# Reshaping an antibody against a YpoC-like protein

The target is the YpoC-like domain-containing protein of Bacillus benzoevorans.

Target sequence: MMKEQRITFFLDEWEKVKDELHGRFSKREQNDVPELMKKGIALFYEMIFWCNKGSVEFSREELEQLDLKPINAVERLSFITSRPSNYHSYVQLTELFIELEKIFSKEQIMKKASKP

Starting antibody Fv, with heavy and light chains each numbered sequentially: VH: DVQLQESGPSLVKPSQTLSLTCSVTGDSVEAFKWSWIRKFPGNRLEYMGYVFLLGVTNYNPSLKSRISITRDTSKNQYYLDLNSVTTEDTATYYCANLYRGYWGQGTLVTVSA VL: DIVLTQSPATLSVTPGNSVSLSCRASQSDRGAYHWYQQKSHESPRLLIKFANQLASGIPSRFSGSGSGTDFTLSINSVETEDFGMYFCQQESLSRYTFGGGTKLEIK

Co-folded model of the target and the binder:
Amino acid sequence: MMKEQRITFFLDEWEKVKDELHGRFSKREQNDVPELMKKGIALFYEMIFWCNKGSVEFSREELEQLDLKPINAVERLSFITSRPSNYHSYVQLTELFIELEKIFSKEQIMKKASKP
Amino acid sequence: DVQLQESGPSLVKPSQTLSLTCSVTGDSVEAFKWSWIRKFPGNRLEYMGYVFLLGVTNYNPSLKSRISITRDTSKNQYYLDLNSVTTEDTATYYCANLYRGYWGQGTLVTVSA
Amino acid sequence: DIVLTQSPATLSVTPGNSVSLSCRASQSDRGAYHWYQQKSHESPRLLIKFANQLASGIPSRFSGSGSGTDFTLSINSVETEDFGMYFCQQESLSRYTFGGGTKLEIK
């Protein structure tokens, strides 16, 4: 299934952005943080819609209706988007990626277990 | 139906900034990746970059020091600015949504003194 | 970065014959690969998406195949409207790359 291969690609791209963000916060260099955070947020939106629909098309209304999403994802994304320079937003975004990967992996395991 | 239309000058002098507008109808520029691509006289296509959710951009590294892609969601338009042009920037410029397969008609921009 | 090498650069064919166009990536990746046609004075048109899926409205004489680093566009029984440029294109989440193109021309 193309979904699993594409999910790995999303996570690889996030690791690059996360490493850059970690470097910026470690050096207390804030200039690029909002742009990097926006890239991470956009990646997360692409990944969550891919996990649910096999597509990167989305709207805000669709986000609330998705089956495979971290708890309180809508509220957490809204908070993160409003405070992209905040270290707490970076931590929350990192947690969202980890949670989504776990949710997707569990869903894939359950699908395989239910097959003949 | 989605339509994309490029507009801007057809002639730009060297060292100036090439500025183009893409007007989009039938879909919103707030979502998806909205791209600029150019075709050189030798029929080579070059992907230039996109603008995406939250204004996120991604640029071809060969252009990164000179290119800016922005958008105005209230007008449903997005823009290309290419700084410090030379005659080598003479090309037909296309706006496109590659994911959905929509392209503008293209606009020829000649860089000449 | 990925370099897409298309071969041949020019292919001369008599209408009615079948042809295959090659696209090779400089390294294996998890990107998606697509094929575009561009006729003179027209915008590029999507032919094949995800290596082997025919795009909407494209005649069935077009087909795609391949995986990894080696991709092929096939045109069964070339028609006169098929002459023009053909480009392969690699899509990743952060970047798109076009091949150098193959010109399909009448023999």
């Amino acid at each position: 299934m193309m979904k699993e291969q594409r999910i790995t690609f999303f996570l690889d791209e996030w690791e690059k952005v996360k490493d850059e963000l970690h470097g910026r916060f470690s050096k207390r260099e804030q200039n690029d943080v909002p742009e990097l955070m926006k890239k991470g947020i956009a990646l997360f939106y692409e990944m969550i819609f891919w996990c649910n629909k096999g597509s990167v098309e989305f709207s805000r209304e669709e986000l609330e209706q998705l089956d495979l999403k971290p708890i309180n994802a809508v509220e957490r994304l809204s908070f993160i988007t409003s405070r992209p320079s905040n270290y707490h937003s970076y931590v929350q975004l990192t947690e969202l990626f980890i949670e989504l990967e776990k949710i997707f992996s569990k869903e894939q395991i359950m699908k395989k277990a239910s097959k003949p | 139906d989605v339509q994309l239309q490029e507009s801007g000058p057809s002639l730009v002098k060297p060292s100036q900034t090439l500025s183009l507008t893409c007007s989009v109808t039938g879909d919103s520029v707030e979502a998806f990746k909205w791209s600029w691509i150019r075709k050189f006289p030798g029929n080579r296509l070059e992907y230039m970059g996109y603008v995406f959710l939250l204004g996120v951009t991604n640029y071809n590294p060969s252009l990164k020091s000179r290119i800016s892609i922005t958008r105005d969601t209230s007008k449903n338009q997005y823009y290309l600015d290419l700084n410090s042009v030379t005659t080598e920037d003479t090309a037909t410029y296309y706006c496109a949504n590659l994911y959905r397969g929509y392209w503008g008609q293209g606009t020829l921009v000649t860089v000449s003194a | 970065d990925i370099v897409l090498t298309q071969s041949p650069a020019t292919l001369s064919v008599t209408p009615g014959n079948s042809v295959s166009l090659s696209c090779r990536a400089s390294q294996s990746d998890r990107g998606a690969y697509h094929w575009y046609q561009q006729k003179s004075h027209e915008s590029p048109r999507l032919l094949i998406k995800f290596a082997n899926q025919l795009a909407s409205g494209i005649p069935s004489r077009f087909s795609g195949s391949g995986s990894g680093t080696d991709f092929t566009l096939s045109i069964n029984s070339v028609e006169t409207e098929d002459f023009g440029m053909y480009f392969c294109q690699q899509e990743s989440l952060s970047r798109y790359t076009f091949g150098g193109g193959t010109k399909l021309e009448i023999k």

All structures and all effects of replacements described here are computed predictions, not measurements.

## Both chains at the target's helices and loop

Would exchanging the starting template for a mutant with light phenylalanine 50 to glutamate and light serine 92 to arginine improve binding? Neither original residue keeps a steady hold on the target.

Prediction: No, it's a lateral change, and the template stays. Light Glu50 forms a salt bridge with target Arg6, while light Arg92 rests on target Phe9 but comes near target Lys16. Repulsion between the arginine and lysine may cancel the gains.

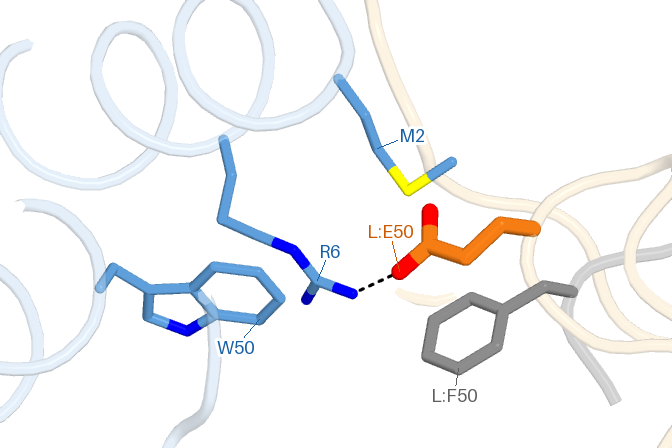
Light phenylalanine 50 (gray) to glutamate (orange), with target Met2, Arg6 and Trp50 in blue. Throughout, dashed lines are the polar contacts of just the one model drawn; the text counts only contacts that most of the models share.

Does binding drop with heavy alanine 31 to asparagine and light serine 92 to alanine? Heavy Ala31 only grazes target Phe58, and light Ser92 has no stable partner.

Prediction: No, it climbs, and both replacements enter the template. Heavy Asn31 hydrogen-bonds to the backbone of target Phe58 and lies against Ser59. Light Ala92 meets target Phe9, and heavy Arg100 gains a salt bridge with target Glu57. An amide suits exposed loop backbone, though either replacement could be responsible.

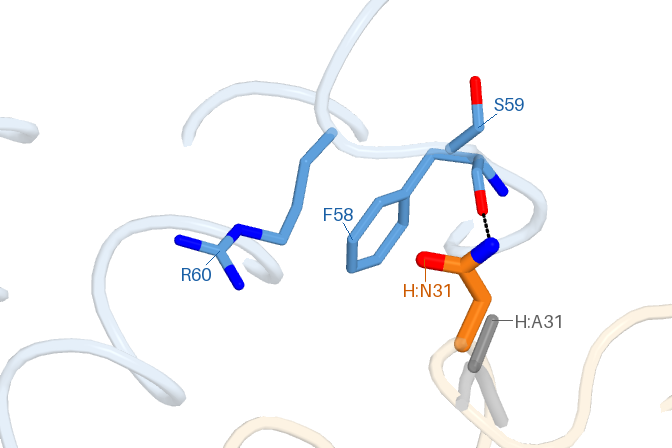
Heavy alanine 31 to asparagine, with target Phe58, Ser59 and Arg60.

Up, down or flat: where does binding go after heavy leucine 54 to serine? This CDR-H2 leucine lies against Lys38 and Ile41 on a target helix.

Prediction: Down, and by a lot, so the template keeps its leucine. The mutant cannot be placed reliably on the target, leaving its contacts unknown. Serine is probably too small and polar to cover the isoleucine and the hydrocarbon stem of the lysine.

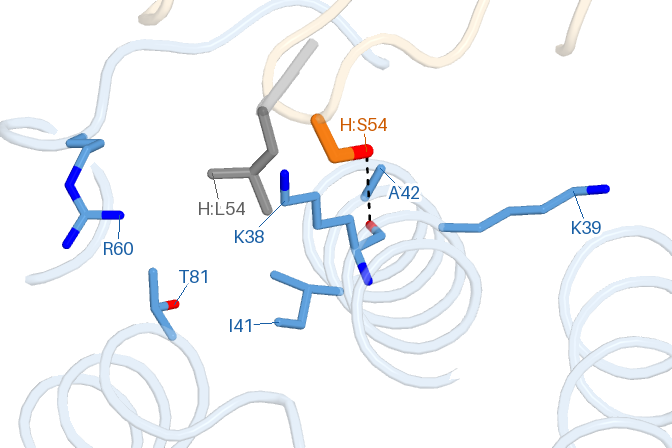
Heavy leucine 54 to serine, with target residues including Lys38, Lys39, Ile41 and Ala42.

Would light leucine 93 to glycine improve on the template? This CDR-L3 leucine contacts target Phe9, Glu13 and Leu43.

Prediction: Yes, an improvement, and it is carried forward. Light Gly93 only brushes target Phe9 and Glu13. Heavy Asn31 gains a hydrogen bond to the backbone of target Arg60, while heavy Arg100 loses its salt bridge and light Arg30 leaves target Thr8. The local contacts do not explain the gain; less bulk or a more flexible loop may let the antibody settle differently.

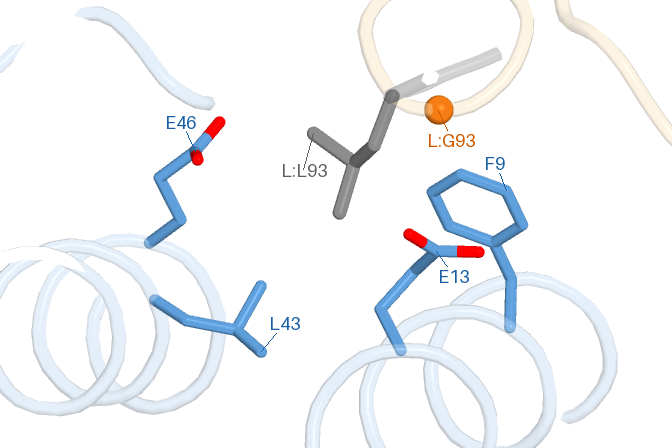
Light leucine 93 to glycine, with target Phe9, Glu13, Leu43 and Glu46.

## Aromatic side chains facing target Ala42 to Phe58

Consider heavy phenylalanine 52 to tyrosine with light phenylalanine 50 to leucine: does binding drop? Heavy Phe52 sits against target Ala42, Glu46 and Phe58, and light Phe50 now touches target Trp50.

Prediction: Yes, it drops, and neither is kept. Heavy Tyr52 retains target Ala42 and Phe58 but loses Glu46, while light Leu50 still reaches target Trp50. The added hydroxyl may fit poorly, or leucine may match tryptophan less well than a flat ring does.

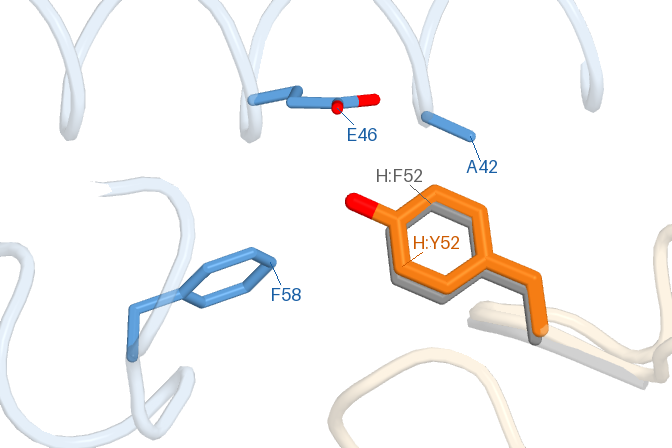
Heavy phenylalanine 52 to tyrosine, with target Ala42, Glu46 and Phe58.

Is binding up, down or flat after heavy tyrosine 99 to leucine and light phenylalanine 50 to tyrosine? Heavy Tyr99 covers target Val56 and Glu57, and light Phe50 leans on target Trp50.

Prediction: Flat, leaving the template unchanged. Heavy Leu99 keeps only target Glu57, and light Tyr50 preserves the tryptophan contact. Both replacements may be tolerable here, or their effects may offset each other.

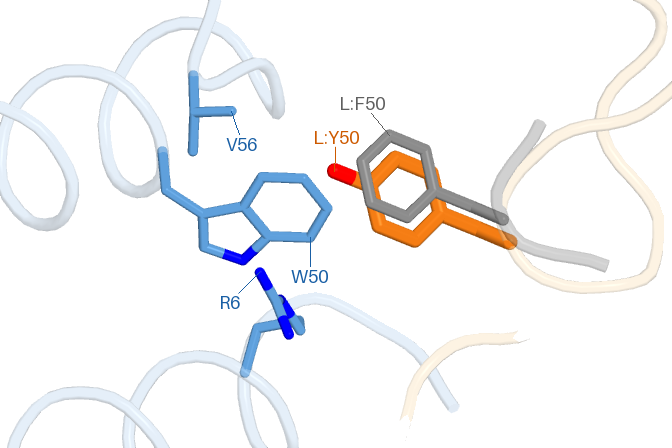
Light phenylalanine 50 to tyrosine, with target Arg6, Trp50 and Val56.

## The light chain at the target's N-terminal helix

Would a mutant with light arginine 30 to tyrosine and light glutamate 91 to aspartate bind better than the template? Light Arg30 skims target Phe9, and light Glu91 sits near the like-charged target Glu46.

Prediction: Yes, an improvement, and this becomes the template. Light Tyr30 rests on target Gln5, while light Asp91 makes a salt bridge and a backbone hydrogen bond with target Arg6. The shorter acid plausibly trades repulsion for attraction, although the tyrosine may contribute too.

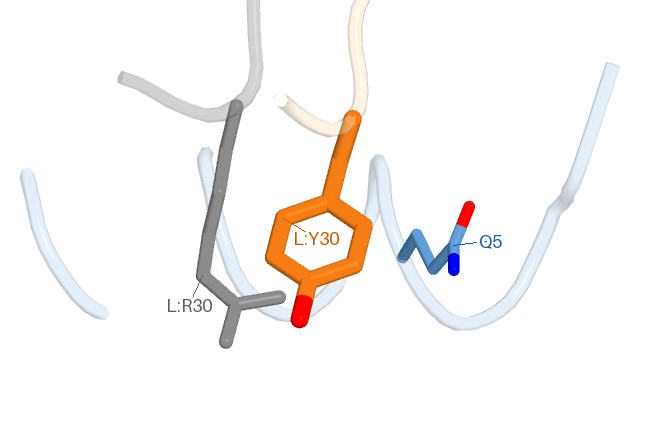
Light arginine 30 to tyrosine, with target Gln5.

Does binding fall with heavy arginine 100 to lysine and light tyrosine 30 to phenylalanine? The arginine contacts target Glu57, and the tyrosine target Gln5.

Prediction: Yes, it drops, so the template stands. Light Phe30 still meets target Gln5, but heavy Lys100 has no lasting contact, and heavy Asn31 loses its bond to the backbone of target Arg60. Lysine may be a poor substitute for arginine's broad, flat tip, though the missing tyrosine hydroxyl could also matter.

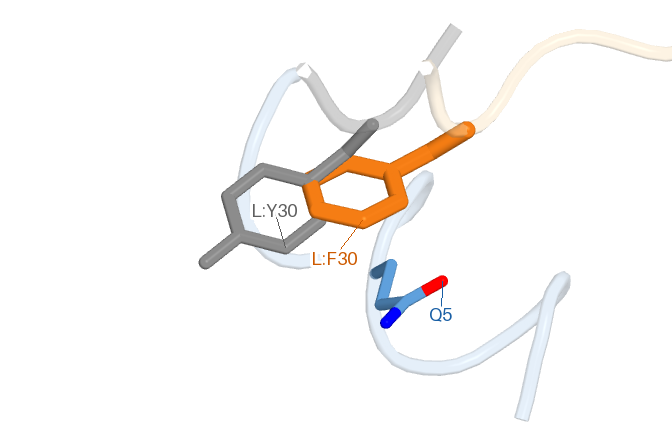
Light tyrosine 30 to phenylalanine, with target Gln5.

Up, down or flat: how does binding respond to light alanine 92 to valine and light glycine 93 to leucine? Both small residues lightly touch target Phe9, and the glycine also grazes target Arg6.

Prediction: Down, and the small residues stay. Light Leu93 lies against target Phe9 and Phe10, but light Val92 finds no steady partner and light Asp91 loses its backbone hydrogen bond with target Arg6. Bulk seems to displace this loop, in line with the earlier gain from glycine alone.

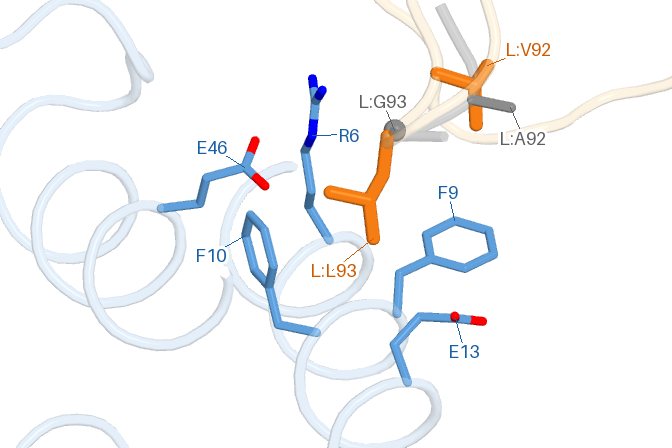
Light glycine 93 to leucine and alanine 92 to valine, with target Arg6, Phe9, Phe10, Glu13 and Glu46.

## The heavy chain around target Glu57 and Phe58

Would heavy leucine 53 to phenylalanine with heavy tyrosine 99 to leucine give a better binder? Heavy Leu53 contacts target Tyr45, Phe58 and Arg60, while heavy Tyr99 spans target Val56 and Glu57.

Prediction: No, a setback, and neither is adopted. Heavy Phe53 keeps those partners and adds target Ala42, but heavy Leu99 hardly reaches the target loop. Since that leucine appeared earlier in a neutral pair, crowding by the new ring is a possible cause.

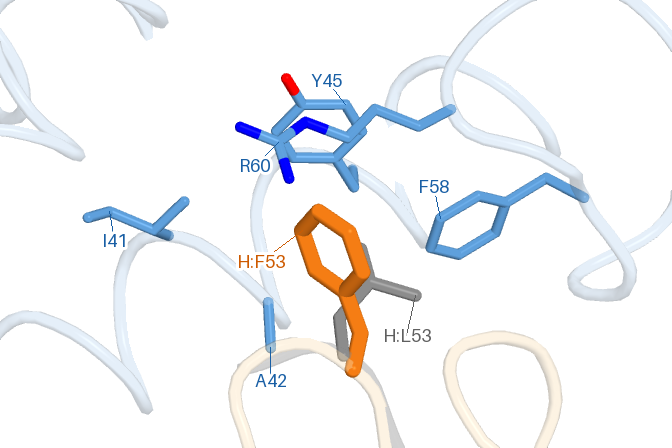
Heavy leucine 53 to phenylalanine, with target Ile41, Ala42, Tyr45, Phe58 and Arg60.

Take heavy asparagine 97 to threonine: does binding drop? This CDR-H3 asparagine makes only glancing contact with target Glu57.

Prediction: No, it holds steady, and the template is retained. Heavy Thr97 has no consistent contact, while heavy Arg100 gains a backbone hydrogen bond with target Glu57 and light Ser94 meets target Phe9. The asparagine's marginal contact is apparently easy to give up in this setting.

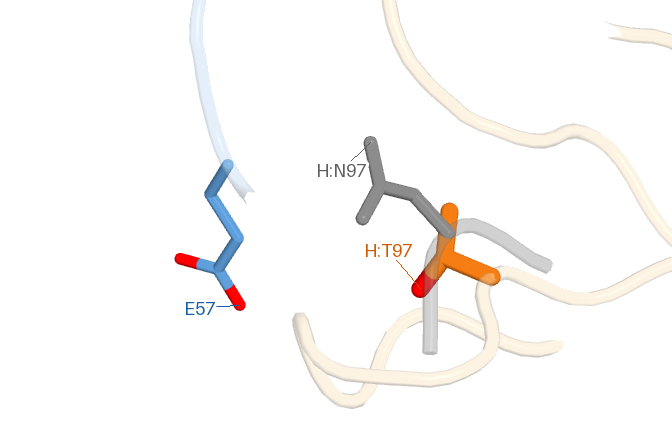
Heavy asparagine 97 to threonine, with target Glu57.

Is binding up, down or flat with heavy phenylalanine 32 to asparagine and heavy tyrosine 99 to proline? The phenylalanine lies over target Glu57 and Phe58, and the tyrosine over target Val56 and Glu57.

Prediction: Flat, so both rings remain. Both new residues contact target Glu57, and heavy Asn32 hydrogen-bonds to the backbone of target Phe58. That bond may compensate for the lost aromatic surface.

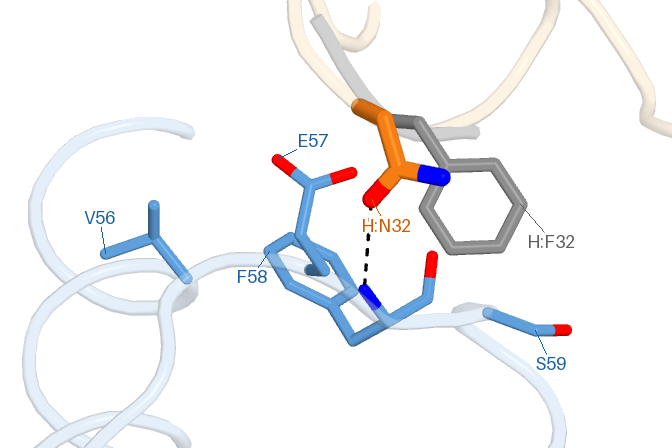
Heavy phenylalanine 32 to asparagine, with target Val56, Glu57, Phe58 and Ser59.

## The surface from target Gln5 and Arg6 to Val56

Would light tyrosine 30 to asparagine improve the template's binding? This CDR-L1 tyrosine leans against target Gln5.

Prediction: No, a setback, and tyrosine stays. Light Asn30 makes no sustained contact with the target. With no other replacement involved, the loss belongs to this position, probably because asparagine lacks the reach and surface of a ring.

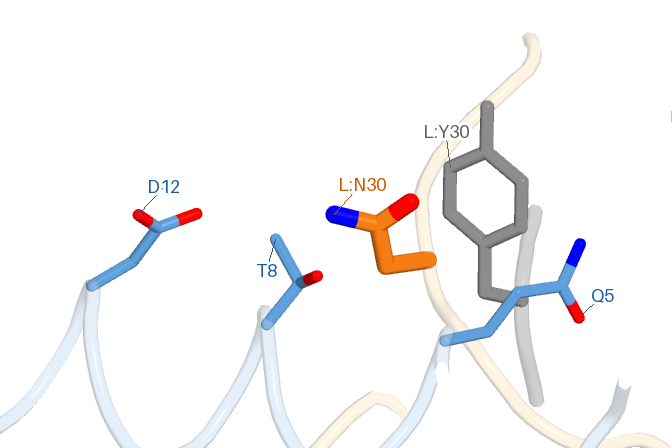
Light tyrosine 30 to asparagine, with target Gln5, Thr8 and Asp12.

Does binding drop after heavy tyrosine 99 to arginine and light phenylalanine 50 to tyrosine? Heavy Tyr99 rests on target Val56 and Glu57, and light Phe50 on target Met1 and Trp50.

Prediction: Yes, it drops, and the mutant is set aside. Heavy Arg99 keeps target Val56 and forms a salt bridge with Glu46, but leaves Glu57 and approaches the target's positive Arg6. Light Tyr50 holds only target Trp50. As that tyrosine was tolerated in an earlier pair, repulsion between the arginines is a reasonable suspect.

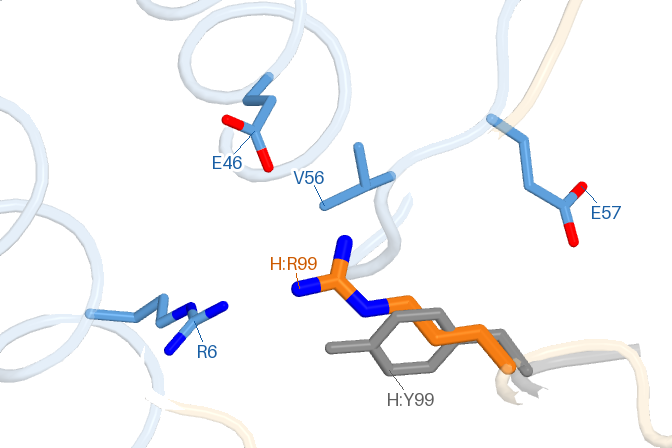
Heavy tyrosine 99 to arginine, with target Arg6, Glu46, Val56 and Glu57.

Up, down or flat: what happens to binding with heavy tyrosine 99 to asparagine and light glutamine 53 to leucine? The tyrosine covers target Val56 and Glu57, while the glutamine has no regular target partner.

Prediction: Down, so the template is unchanged. Heavy Asn99 merely brushes those two residues, light Leu53 stays unengaged, and heavy Phe52 loses target Phe58. Thinner coverage of the target loop is the likely cost.

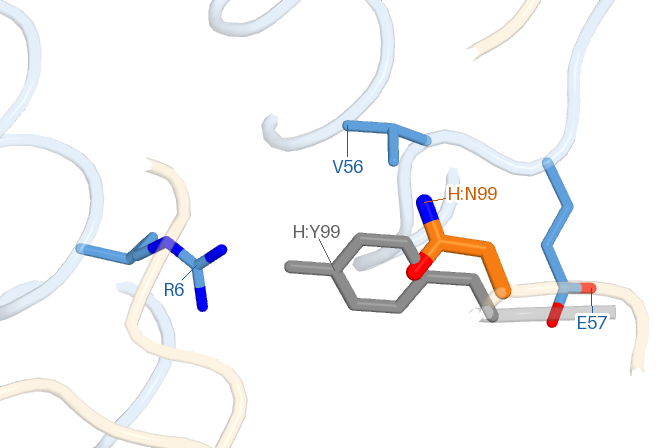
Heavy tyrosine 99 to asparagine, with target Arg6, Val56 and Glu57.

Would trading the template for heavy arginine 100 to lysine plus light aspartate 91 to asparagine improve binding? The arginine touches target Glu57, and the aspartate holds target Arg6 through a salt bridge and a backbone hydrogen bond.

Prediction: No, a large setback, and neither is kept. Both new residues scarcely reach their partners, and heavy Asn31 loses its contacts with target Ser59 and Arg60. The fall exceeds that of the earlier mutant containing heavy Lys100, suggesting that a negative charge facing target Arg6 matters.

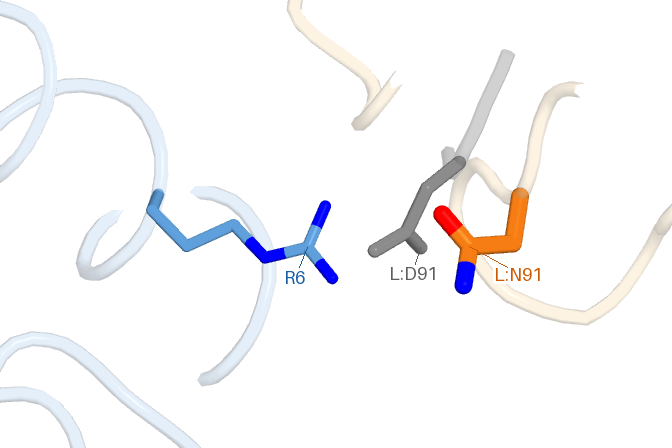
Light aspartate 91 to asparagine, with target Arg6.

Consider light aspartate 29 to lysine with light alanine 32 to leucine: does binding drop? The aspartate has no stable contact, and the alanine just reaches target Arg6.

Prediction: No, it climbs, and both join the template. Light Leu32 nestles against target Arg6 and Trp50, while light Lys29 grazes target Gln5. Light Tyr30 gains a backbone hydrogen bond with target Arg6, and light Ser94 meets target Phe9. Leucine probably fills a gap, though the charge reversal may also help.

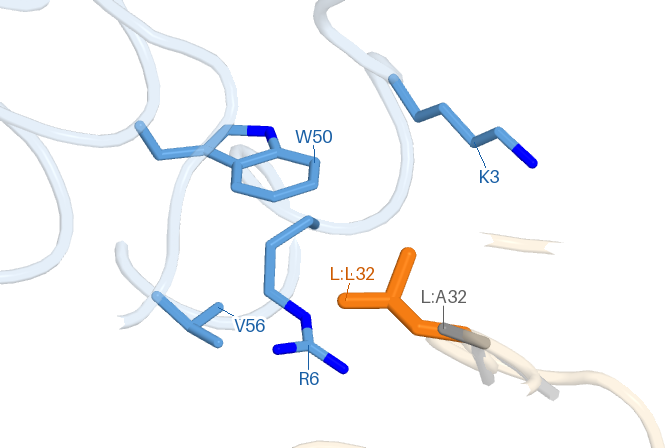
Light alanine 32 to leucine, with target Lys3, Arg6, Trp50 and Val56.

Is binding up, down or flat after light glycine 31 to glutamate and light leucine 32 to valine? The glycine skims target Gln5, and the leucine spans target Arg6 and Trp50.

Prediction: Down, and the template stays. Light Glu31 finds no steady partner, and light Val32 contacts target Met2 instead. The backbone bond of light Tyr30 and the contact of light Ser94 both disappear. Valine may be too short for the gap, or losing glycine may reshape the loop.

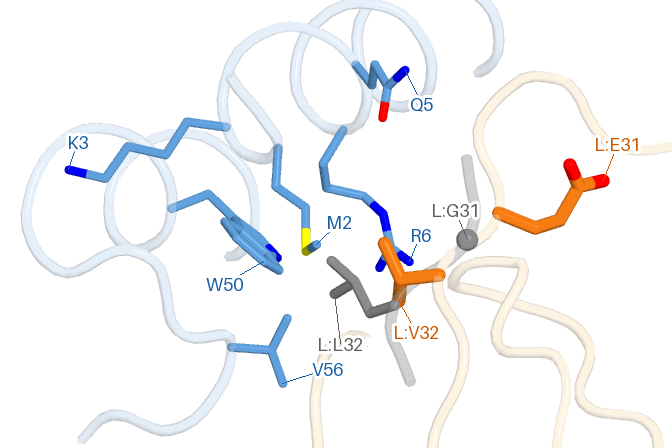
Light leucine 32 to valine and glycine 31 to glutamate, with target residues including Met2, Gln5, Arg6 and Trp50.

## The whole interface

The best design is the template formed by light aspartate 29 to lysine and alanine 32 to leucine. It also carries heavy alanine 31 to asparagine and, in the light chain, arginine 30 to tyrosine, glutamate 91 to aspartate, serine 92 to alanine and leucine 93 to glycine. It is predicted to bind far better than the start, with a confidently modelled interface.

Its sequences: VH: DVQLQESGPSLVKPSQTLSLTCSVTGDSVENFKWSWIRKFPGNRLEYMGYVFLLGVTNYNPSLKSRISITRDTSKNQYYLDLNSVTTEDTATYYCANLYRGYWGQGTLVTVSA VL: DIVLTQSPATLSVTPGNSVSLSCRASQSKYGLYHWYQQKSHESPRLLIKFANQLASGIPSRFSGSGSGTDFTLSINSVETEDFGMYFCQQDAGSRYTFGGGTKLEIK

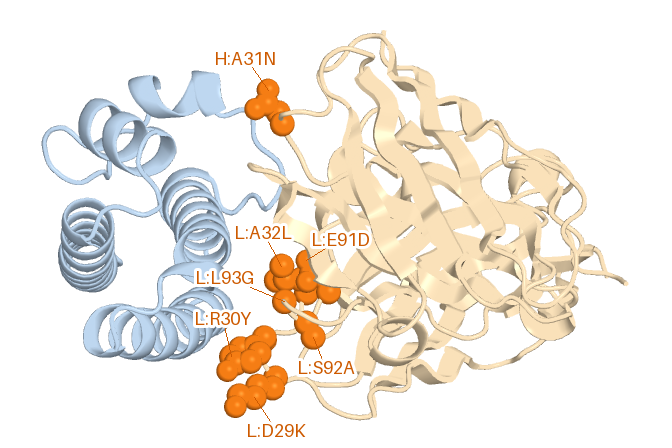
The final complex, with the target pale blue, the binder pale orange and side chains that differ from the start as orange spheres.

What does this target want from a binder?

In the light chain, the predictions favor surrounding target Arg6, with a short acid at 91 and a leucine at 32 that also reaches target Trp50. They favor a ring at light 50 against that tryptophan, and small residues at light 92 and 93. Tyrosine suits light 30, where it finally rests on target Thr8 and Phe9 and hydrogen-bonds to Asp12.

In the heavy chain, they favor hydrophobic Phe52, Leu53, Leu54 and Val56 along the target's helical stretch from Lys38 to Glu46, with heavy Lys33, never varied, pairing with that glutamate. The target loop is met by an amide at heavy 31 that bonds to backbone, and by heavy Phe32, Asn97, Tyr99 and Arg100 around target Glu57. Heavy 32, 97 and sometimes 99 tolerate alternatives.

The predictions disfavor small polar residues at heavy 54 or light 30, and bulk at light 93. Less certainly, because the evidence comes from paired replacements, they argue against neutralizing light 91, shortening light 32, enlarging heavy 52 or 53, using lysine at heavy 100, or bringing a positive charge close to target Arg6.